Designing a minibinder against an Armillaria Fido domain-containing protein

The target was a Fido domain-containing protein from Armillaria, with this sequence: MSSMVTRLLTPTYATMLNTHLVRQSVIVKPNELKSALVRPSQIARYEPHRSERYLAASLAYGIVKNHPFMDGNKRTGFLLGHMYLRAQGFPGLVMRDEDVTRIVDLFVGVADGSVDLEELSEMLERHT

The starting binder had this sequence: MDELIEDLVLFLEVFLELTRVDLAFIKYDPNLSSEQKERQIKEIKEDYKSFKKLKKKLRKRKS

Here is the predicted structure of the unmutated complex.
Amino acid sequence: MSSMVTRLLTPTYATMLNTHLVRQSVIVKPNELKSALVRPSQIARYEPHRSERYLAASLAYGIVKNHPFMDGNKRTGFLLGHMYLRAQGFPGLVMRDEDVTRIVDLFVGVADGSVDLEELSEMLERHT
Amino acid sequence: MDELIEDLVLFLEVFLELTRVDLAFIKYDPNLSSEQKERQIKEIKEDYKSFKKLKKKLRKRKS
């Protein structure tokens, strides 16, 4: 795991990203943030067959579902998942303009419970 | 090579390439008022301009 990925998956770094995205946002559930940030390493340990794109989807999913910030959880989750891939030299979660609305709809669905992790991961993988 | 500069360059690259995604998240967010959307869209557009300049400056400095 690169040192950049290690730094990215810390509460300090993730909170700093959220504050850049939404200047008035603050962390409101620090334990829920920690829980979401360990998802990639936990999955890599106990489900080693999962792709890095699945791990990125799980990271984003955890941020949205756990709702650790006052605002910008969907945007922060997406940004973290995208950066998780890019920091390792992979293509990000979205590469084409035509997918933007569909990605937003997926993340709204994660937030309201209509989209689970498997569906999110499948739909994100179909765009590589 | 400064690790903090590398982290910043990656963030700037990602922010710039995700600008349209960020605008769409804001535009279609059911929990934001029109005033909140207008403010957050304005902030993204301002950041896009300054982050583009900063990224260019940092890449020249790093070589």
């Amino acid at each position: 795991m690169s040192s950049m990925v290690t730094r990215l998956l810390t509460p300090t770094y993730a909170t700093m990203l959220n504050t850049h995205l939404v200047r008035q946002s603050v962390i409101v559930k620090p334990n829920e943030l920690k829980s979401a940030l360990v998802r990639p390493s936990q999955i890599a340990r106990y489900e080693p067959h999962r792709s890095e794109r699945y791990l990125a989807a799980s990271l984003a999913y955890g941020i949205v579902k756990n709702h650790p910030f006052m605002d910008g959880n969907k945007r922060t989750g997406f940004l973290l998942g995208h950066m998780y891939l890019r920091a390792q030299g992979f293509p990000g979660l979205v590469m084409r303009d035509e997918d933007v609305t569909r990605i937003v709809d997926l993340f709204v669905g994660v937030a309201d419970g209509s989209v689970d992790l498997e569906e999110l991961s499948e739909m994100l993988e179909r765009h590589t | 090579m400064d690790e903090l500069i590398e982290d910043l360059v990656l963030f700037l690259e990602v922010f710039l390439e995700l600008t349209r995604v960020d605008l769409a998240f804001i535009k279609y967010d059911p929990n934001l008022s029109s005033e909140q959307k207008e403010r957050q869209i304005k902030e993204i557009k301002e950041d896009y301009k300054s982050f583009k300049k900063l990224k260019k400056k940092l890449r020249k400095r790093k070589s």

All structures and binding effects described here were computed, and none was measured.

The first variant, E17N/L32F, was predicted to be highly damaging, and no reliable complex could be modelled. Binder E17, on the first helix, had formed a hydrogen bond with target H82 and a salt bridge with R86, while binder loop residue L32 only grazed target D71. Asparagine is shorter than glutamate and may have fallen short of those partners, although the bulkier loop residue could also have contributed.

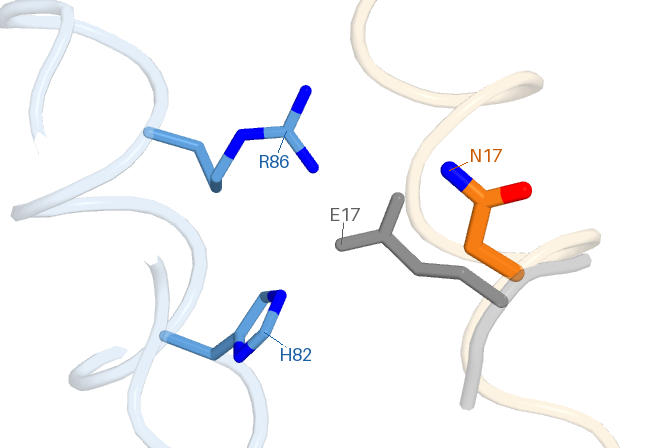
E17N is shown with target H82 and R86, with the old side chain in gray, the new one in orange and target residues in blue. Only one of the repeated predictions is pictured each time, with dashes for its possible hydrogen bonds; some don't hold up in repeat predictions, and the text doesn't count them.

E6P/L10K/E43S was expected to reduce affinity greatly and also gave no dependable pose. Binder L10 had rested against target M4, M83, R86 and A87, a largely nonpolar patch probably ill suited to lysine. Proline at binder position 6 risked disturbing the first helix, and serine could not reproduce the salt bridge from E43, on the second helix, to target R23.

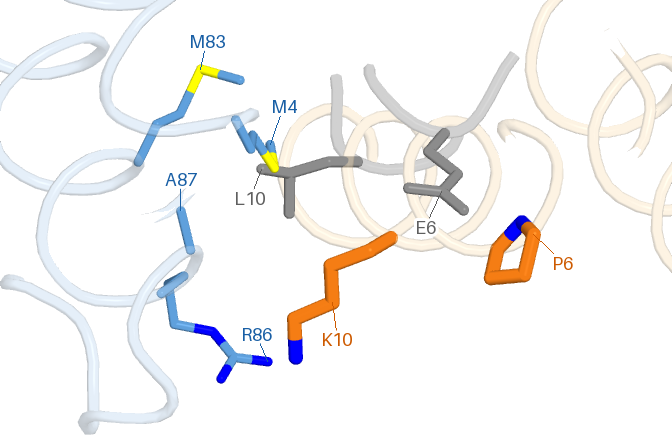
L10K and E6P are shown with target M4, M83, R86 and A87.

With F11Y/D29V, the modelled interface deteriorated so far that the binder could not be placed reliably. Binder F11 had packed against target L17, H20 and M83, and loop residue D29 had paired with target K74. Tyrosine kept the aromatic ring, whereas valine removed the charge needed for that pairing, but their effects could not be separated here.

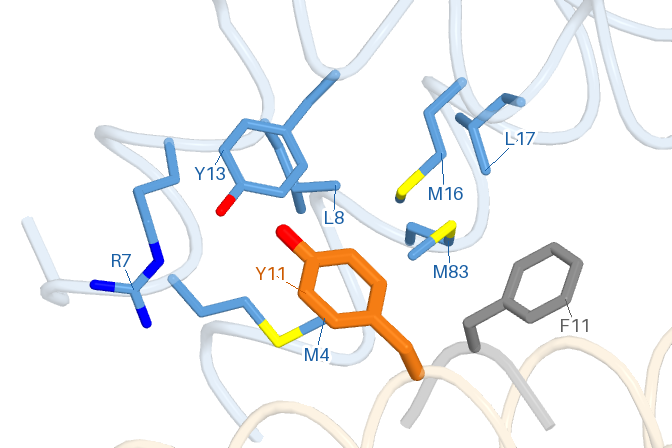
F11Y is shown among target residues including Y13, L17 and M83.

L18R/R20Y/A24Q was predicted to weaken binding substantially. Binder R18 kept the leucine's contacts with target F78, L79 and H82 and added a hydrogen bond to the V94 backbone, but it brought a charge onto a hydrophobic surface. Binder Y20 and Q24 lay against target V100, and the salt bridge from position 20 to target D97 was gone. Binder D29 also lost target K74 and approached the like-charged D71. These electrostatic costs plausibly outweighed the new bond.

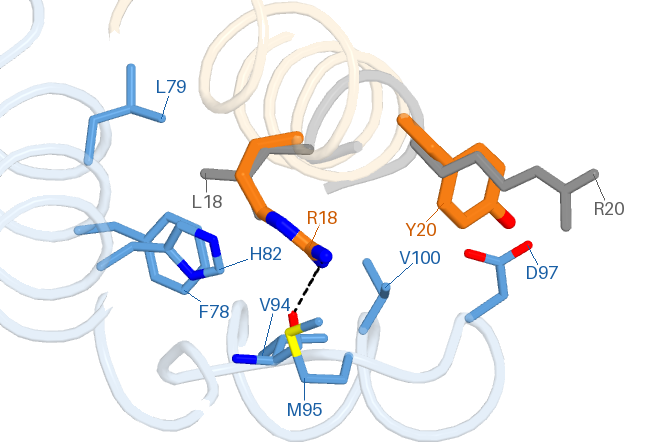
L18R and R20Y are shown with target residues including F78, L79, H82, V94 and D97.

For L10Q/F11L, the prediction was again severe damage, with no trustworthy pose. These neighboring binder residues had both packed on target M83. Making one polar and the other smaller probably undermined their shared hydrophobic patch.

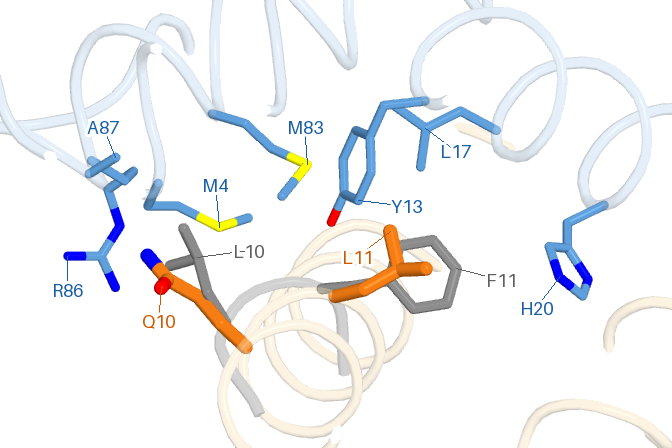
L10Q and F11L are shown with target residues including M4, L17, H20 and M83.

D7M/F11W was expected to lower affinity sharply. Binder M7 still touched target M4 and Y13, without the aspartate's salt bridge to R7. Binder W11 retained target L17 and M83, while H20 now met binder F15 instead. The larger indole may have fitted poorly, although the contacts alone did not explain so large a loss.

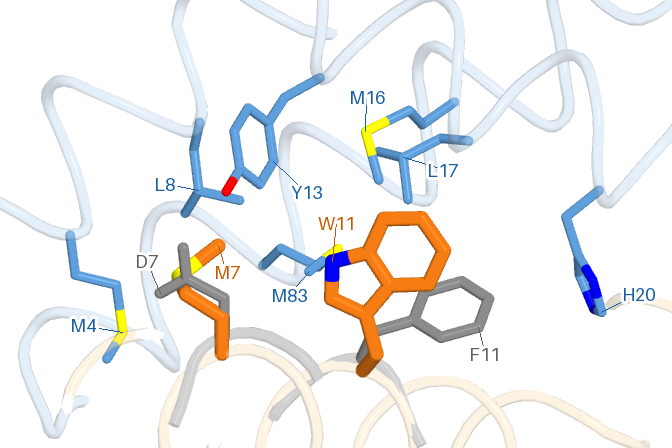
F11W and D7M are shown with target residues including M4, Y13, L17, H20 and M83.

D29V/L32F/E43R proved highly damaging in the prediction, leaving no credible complex. Binder D29 could no longer pair with target K74, and R43 put a positive charge where glutamate had paired with target R23. Both loop mutations had appeared in earlier variants that fared badly, but neither had been tried alone.

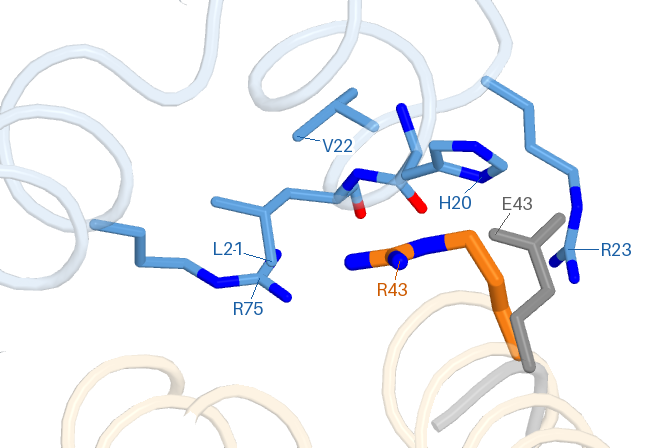
E43R is shown near target H20, R23 and R75, with the variant laid onto the earlier design's pose.

D22N/F51Y was expected to enhance affinity, and it became the best design so far. Binder N22 gave up the salt bridge to target R75 and only brushed L21 and R75. On the second helix, where F51 had made no lasting contact, the hydroxyl of Y51 allowed a hydrogen bond to target H20. Binder R39 gained a hydrogen bond to target Q24, and binder E46 replaced E43 in a salt bridge with target R23. Better anchoring of the second helix may explain the gain, though neither mutation could be credited alone.

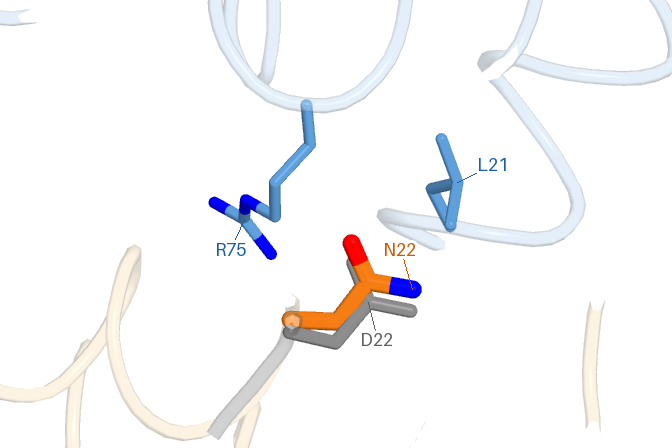
D22N is shown with target L21 and R75.

On this new background, E13R/R20Y/F25Y made the modelled interface deteriorate markedly. Binder R13 faced target R86 with a like charge where there had been a salt bridge, and Y20 again forfeited the pairing with target D97. Binder Y25 kept the ring's contacts with target K74, R75, F78, V104 and F107, although the nearby bridge from binder D29 to K74 disappeared. Poorer charge matching was a likely cause.

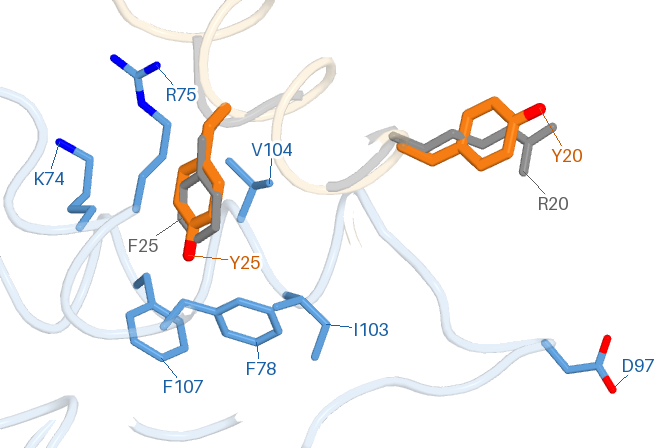
F25Y and R20Y are shown with target residues including K74, F78, D97, V104 and F107.

V14Y/A24I/Q40N was predicted to be very damaging and yielded no reliable pose. Binder V14 had nestled among target L79, H82, M83 and R86, where tyrosine was probably too large. Isoleucine added bulk near target V100 and V104, and shortening binder Q40 may have broken its hydrogen bonds to target D71 and R75.

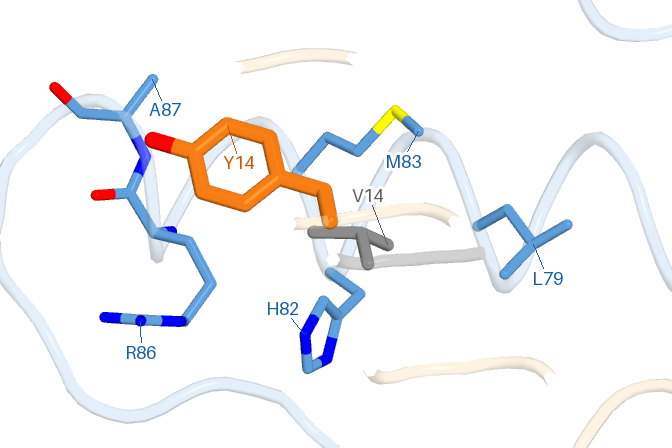
V14Y is shown with target L79, H82, M83, R86 and A87.

A large drop in affinity was expected for E17K/N22E/A24W, which also lacked a dependable pose. Binder K17 reversed the charge facing target R86, and W24 introduced a large ring where alanine had just reached target V100 and V104. Repulsion or crowding could have been responsible, and the effect of binder E22 near target R75 remained unknown.

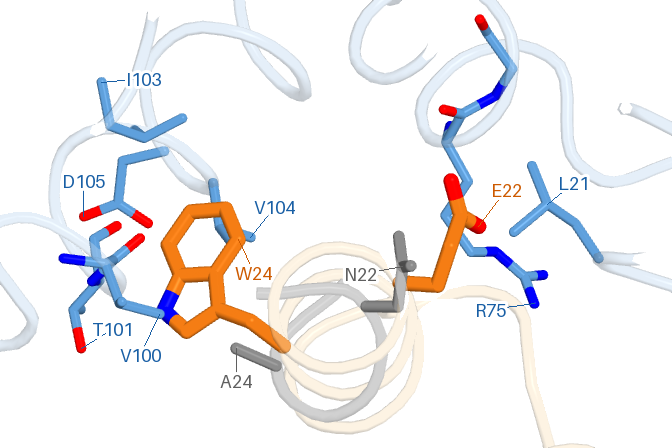
N22E and A24W are shown near target L21, R75, V100 and V104, with the variant laid onto the earlier design's pose.

With D7I/R39V/E43A, the modelled interface deteriorated, though less drastically. Binder I7 touched target M4 but lost R7, V39 no longer bonded to target Q24, and A43 scarcely reached target R23. The bridge from binder E46 to R23 vanished too. Polar contacts had been removed without new packing in return, which probably accounted for the decline.

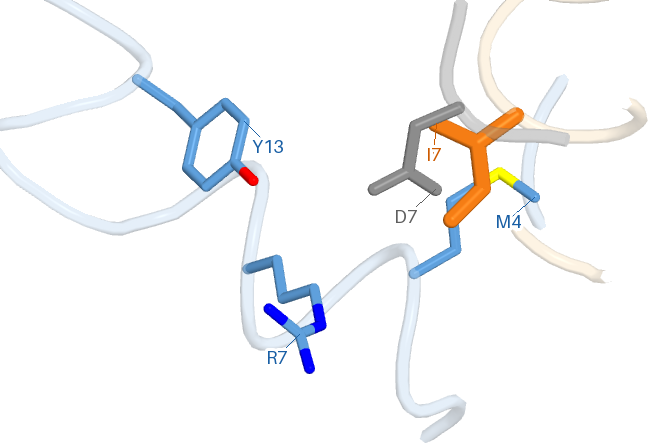
D7I is shown with target M4, R7 and Y13.

R20P/F25L/Q40H was expected to reduce affinity considerably. Proline removed the salt bridge to target D97 and probably strained the binder's first helix. Binder L25 kept target K74, R75 and V104 but missed F78 and F107, suggesting that this site suited an aromatic ring. Binder H40 bonded to target D71 but no longer to R75.

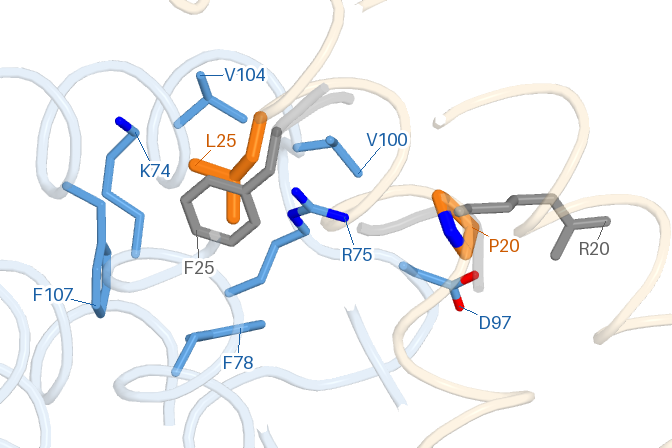
F25L and R20P are shown with target residues including F78, D97, V104 and F107.

D7E/E17Q/E43D was predicted to be tolerated, with essentially no change, and was not carried forward. Binder E7 preserved the salt bridge to target R7, and D43 formed one with target R23. Binder Q17 lost its bond to target H82 but hydrogen-bonded to R86, suggesting that a polar side chain of sufficient length could serve here without a charge.

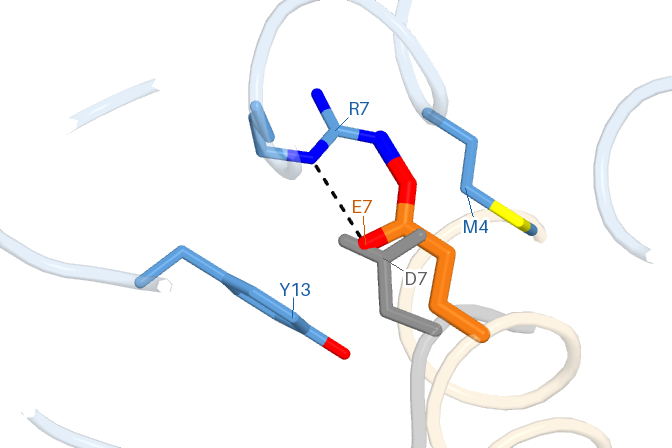
D7E is shown with target M4, R7 and Y13.

E3K/F11Y left the expected affinity about the same and was also set aside. Binder K3 replaced a salt bridge to target R7 with a like-charge approach, while Y11 held target L17 and M83 without H20. Those lost contacts thus appeared dispensable. The tolerance of tyrosine also pointed to D29V as the likelier problem in F11Y/D29V, although the backgrounds differed.

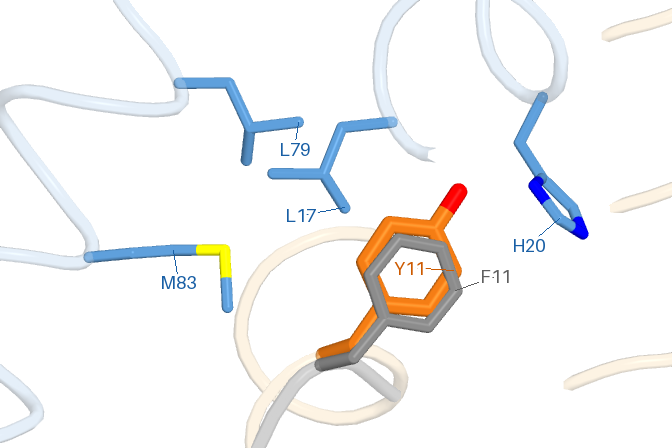
F11Y is shown with target L17, H20, L79 and M83.

D7M/F15Y/I44T was predicted to be advantageous and was kept. Binder M7 exchanged the salt bridge for packing across target M4, R7, L8 and Y13, a surface that a long, flexible side chain could plausibly follow better than isoleucine had. Binder Y15 settled against target L21, which phenylalanine had only skimmed, and T44 lightly touched the same residue. Binder E3 gained a hydrogen bond to target S3, while binder L10 and V21 lost target M4 and V94, respectively. The gain belonged to the combination, but it cast further suspicion on tryptophan in D7M/F11W.

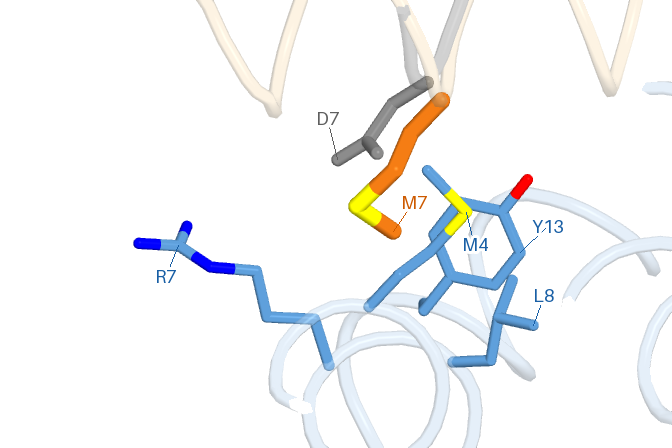
D7M is shown with target M4, R7, L8 and Y13.

The best design overall carried D7M/F15Y/D22N/I44T/F51Y. Its interface was modelled with confidence, and it was predicted to bind far better than the starting design. Its sequence was: MDELIEMLVLFLEVYLELTRVNLAFIKYDPNLSSEQKERQIKETKEDYKSYKKLKKKLRKRKS

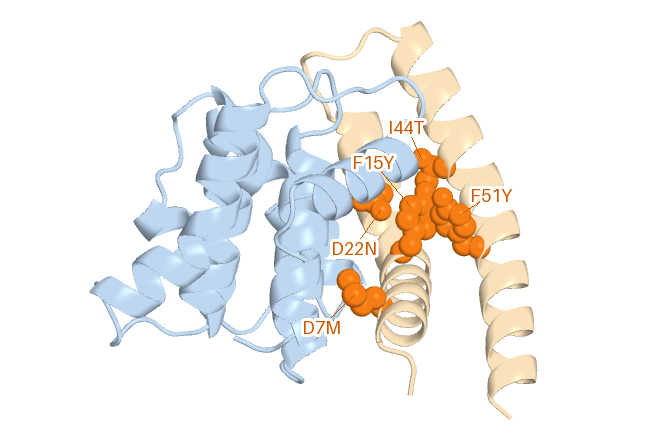
The final complex is shown with the target in pale blue, the binder in pale orange and side chains that differ from the start as orange spheres.

For this target, the predictions favored a hydrophobic face on the binder's first helix: methionine at position 7, leucines at 10 and 18, phenylalanine or tyrosine at 11, compact valines at 14 and 21, and phenylalanine at 25. Together these covered the target from M4 and L17, through M83 and F78, to V104 and F107. Binder tyrosines at 15 and 51, beside target L21 and H20, accompanied the predicted gains, as did a neutral asparagine at 22.

Around that face, the predictions favored complementary polar groups: binder glutamate or glutamine at 17 for target R86, arginine at 20 for target D97, aspartate at 29 for target K74, glutamine at 40 for target D71 and R75, and acidic residues on the second helix for target R23. Since mutations always came in groups, the features to avoid remained inferences: charged or polar residues at binder positions 10 and 18, extra bulk at 14 and 24, tryptophan at 11, loss of the ring at 25, proline within the first helix, and positive charges facing target R86 or R23.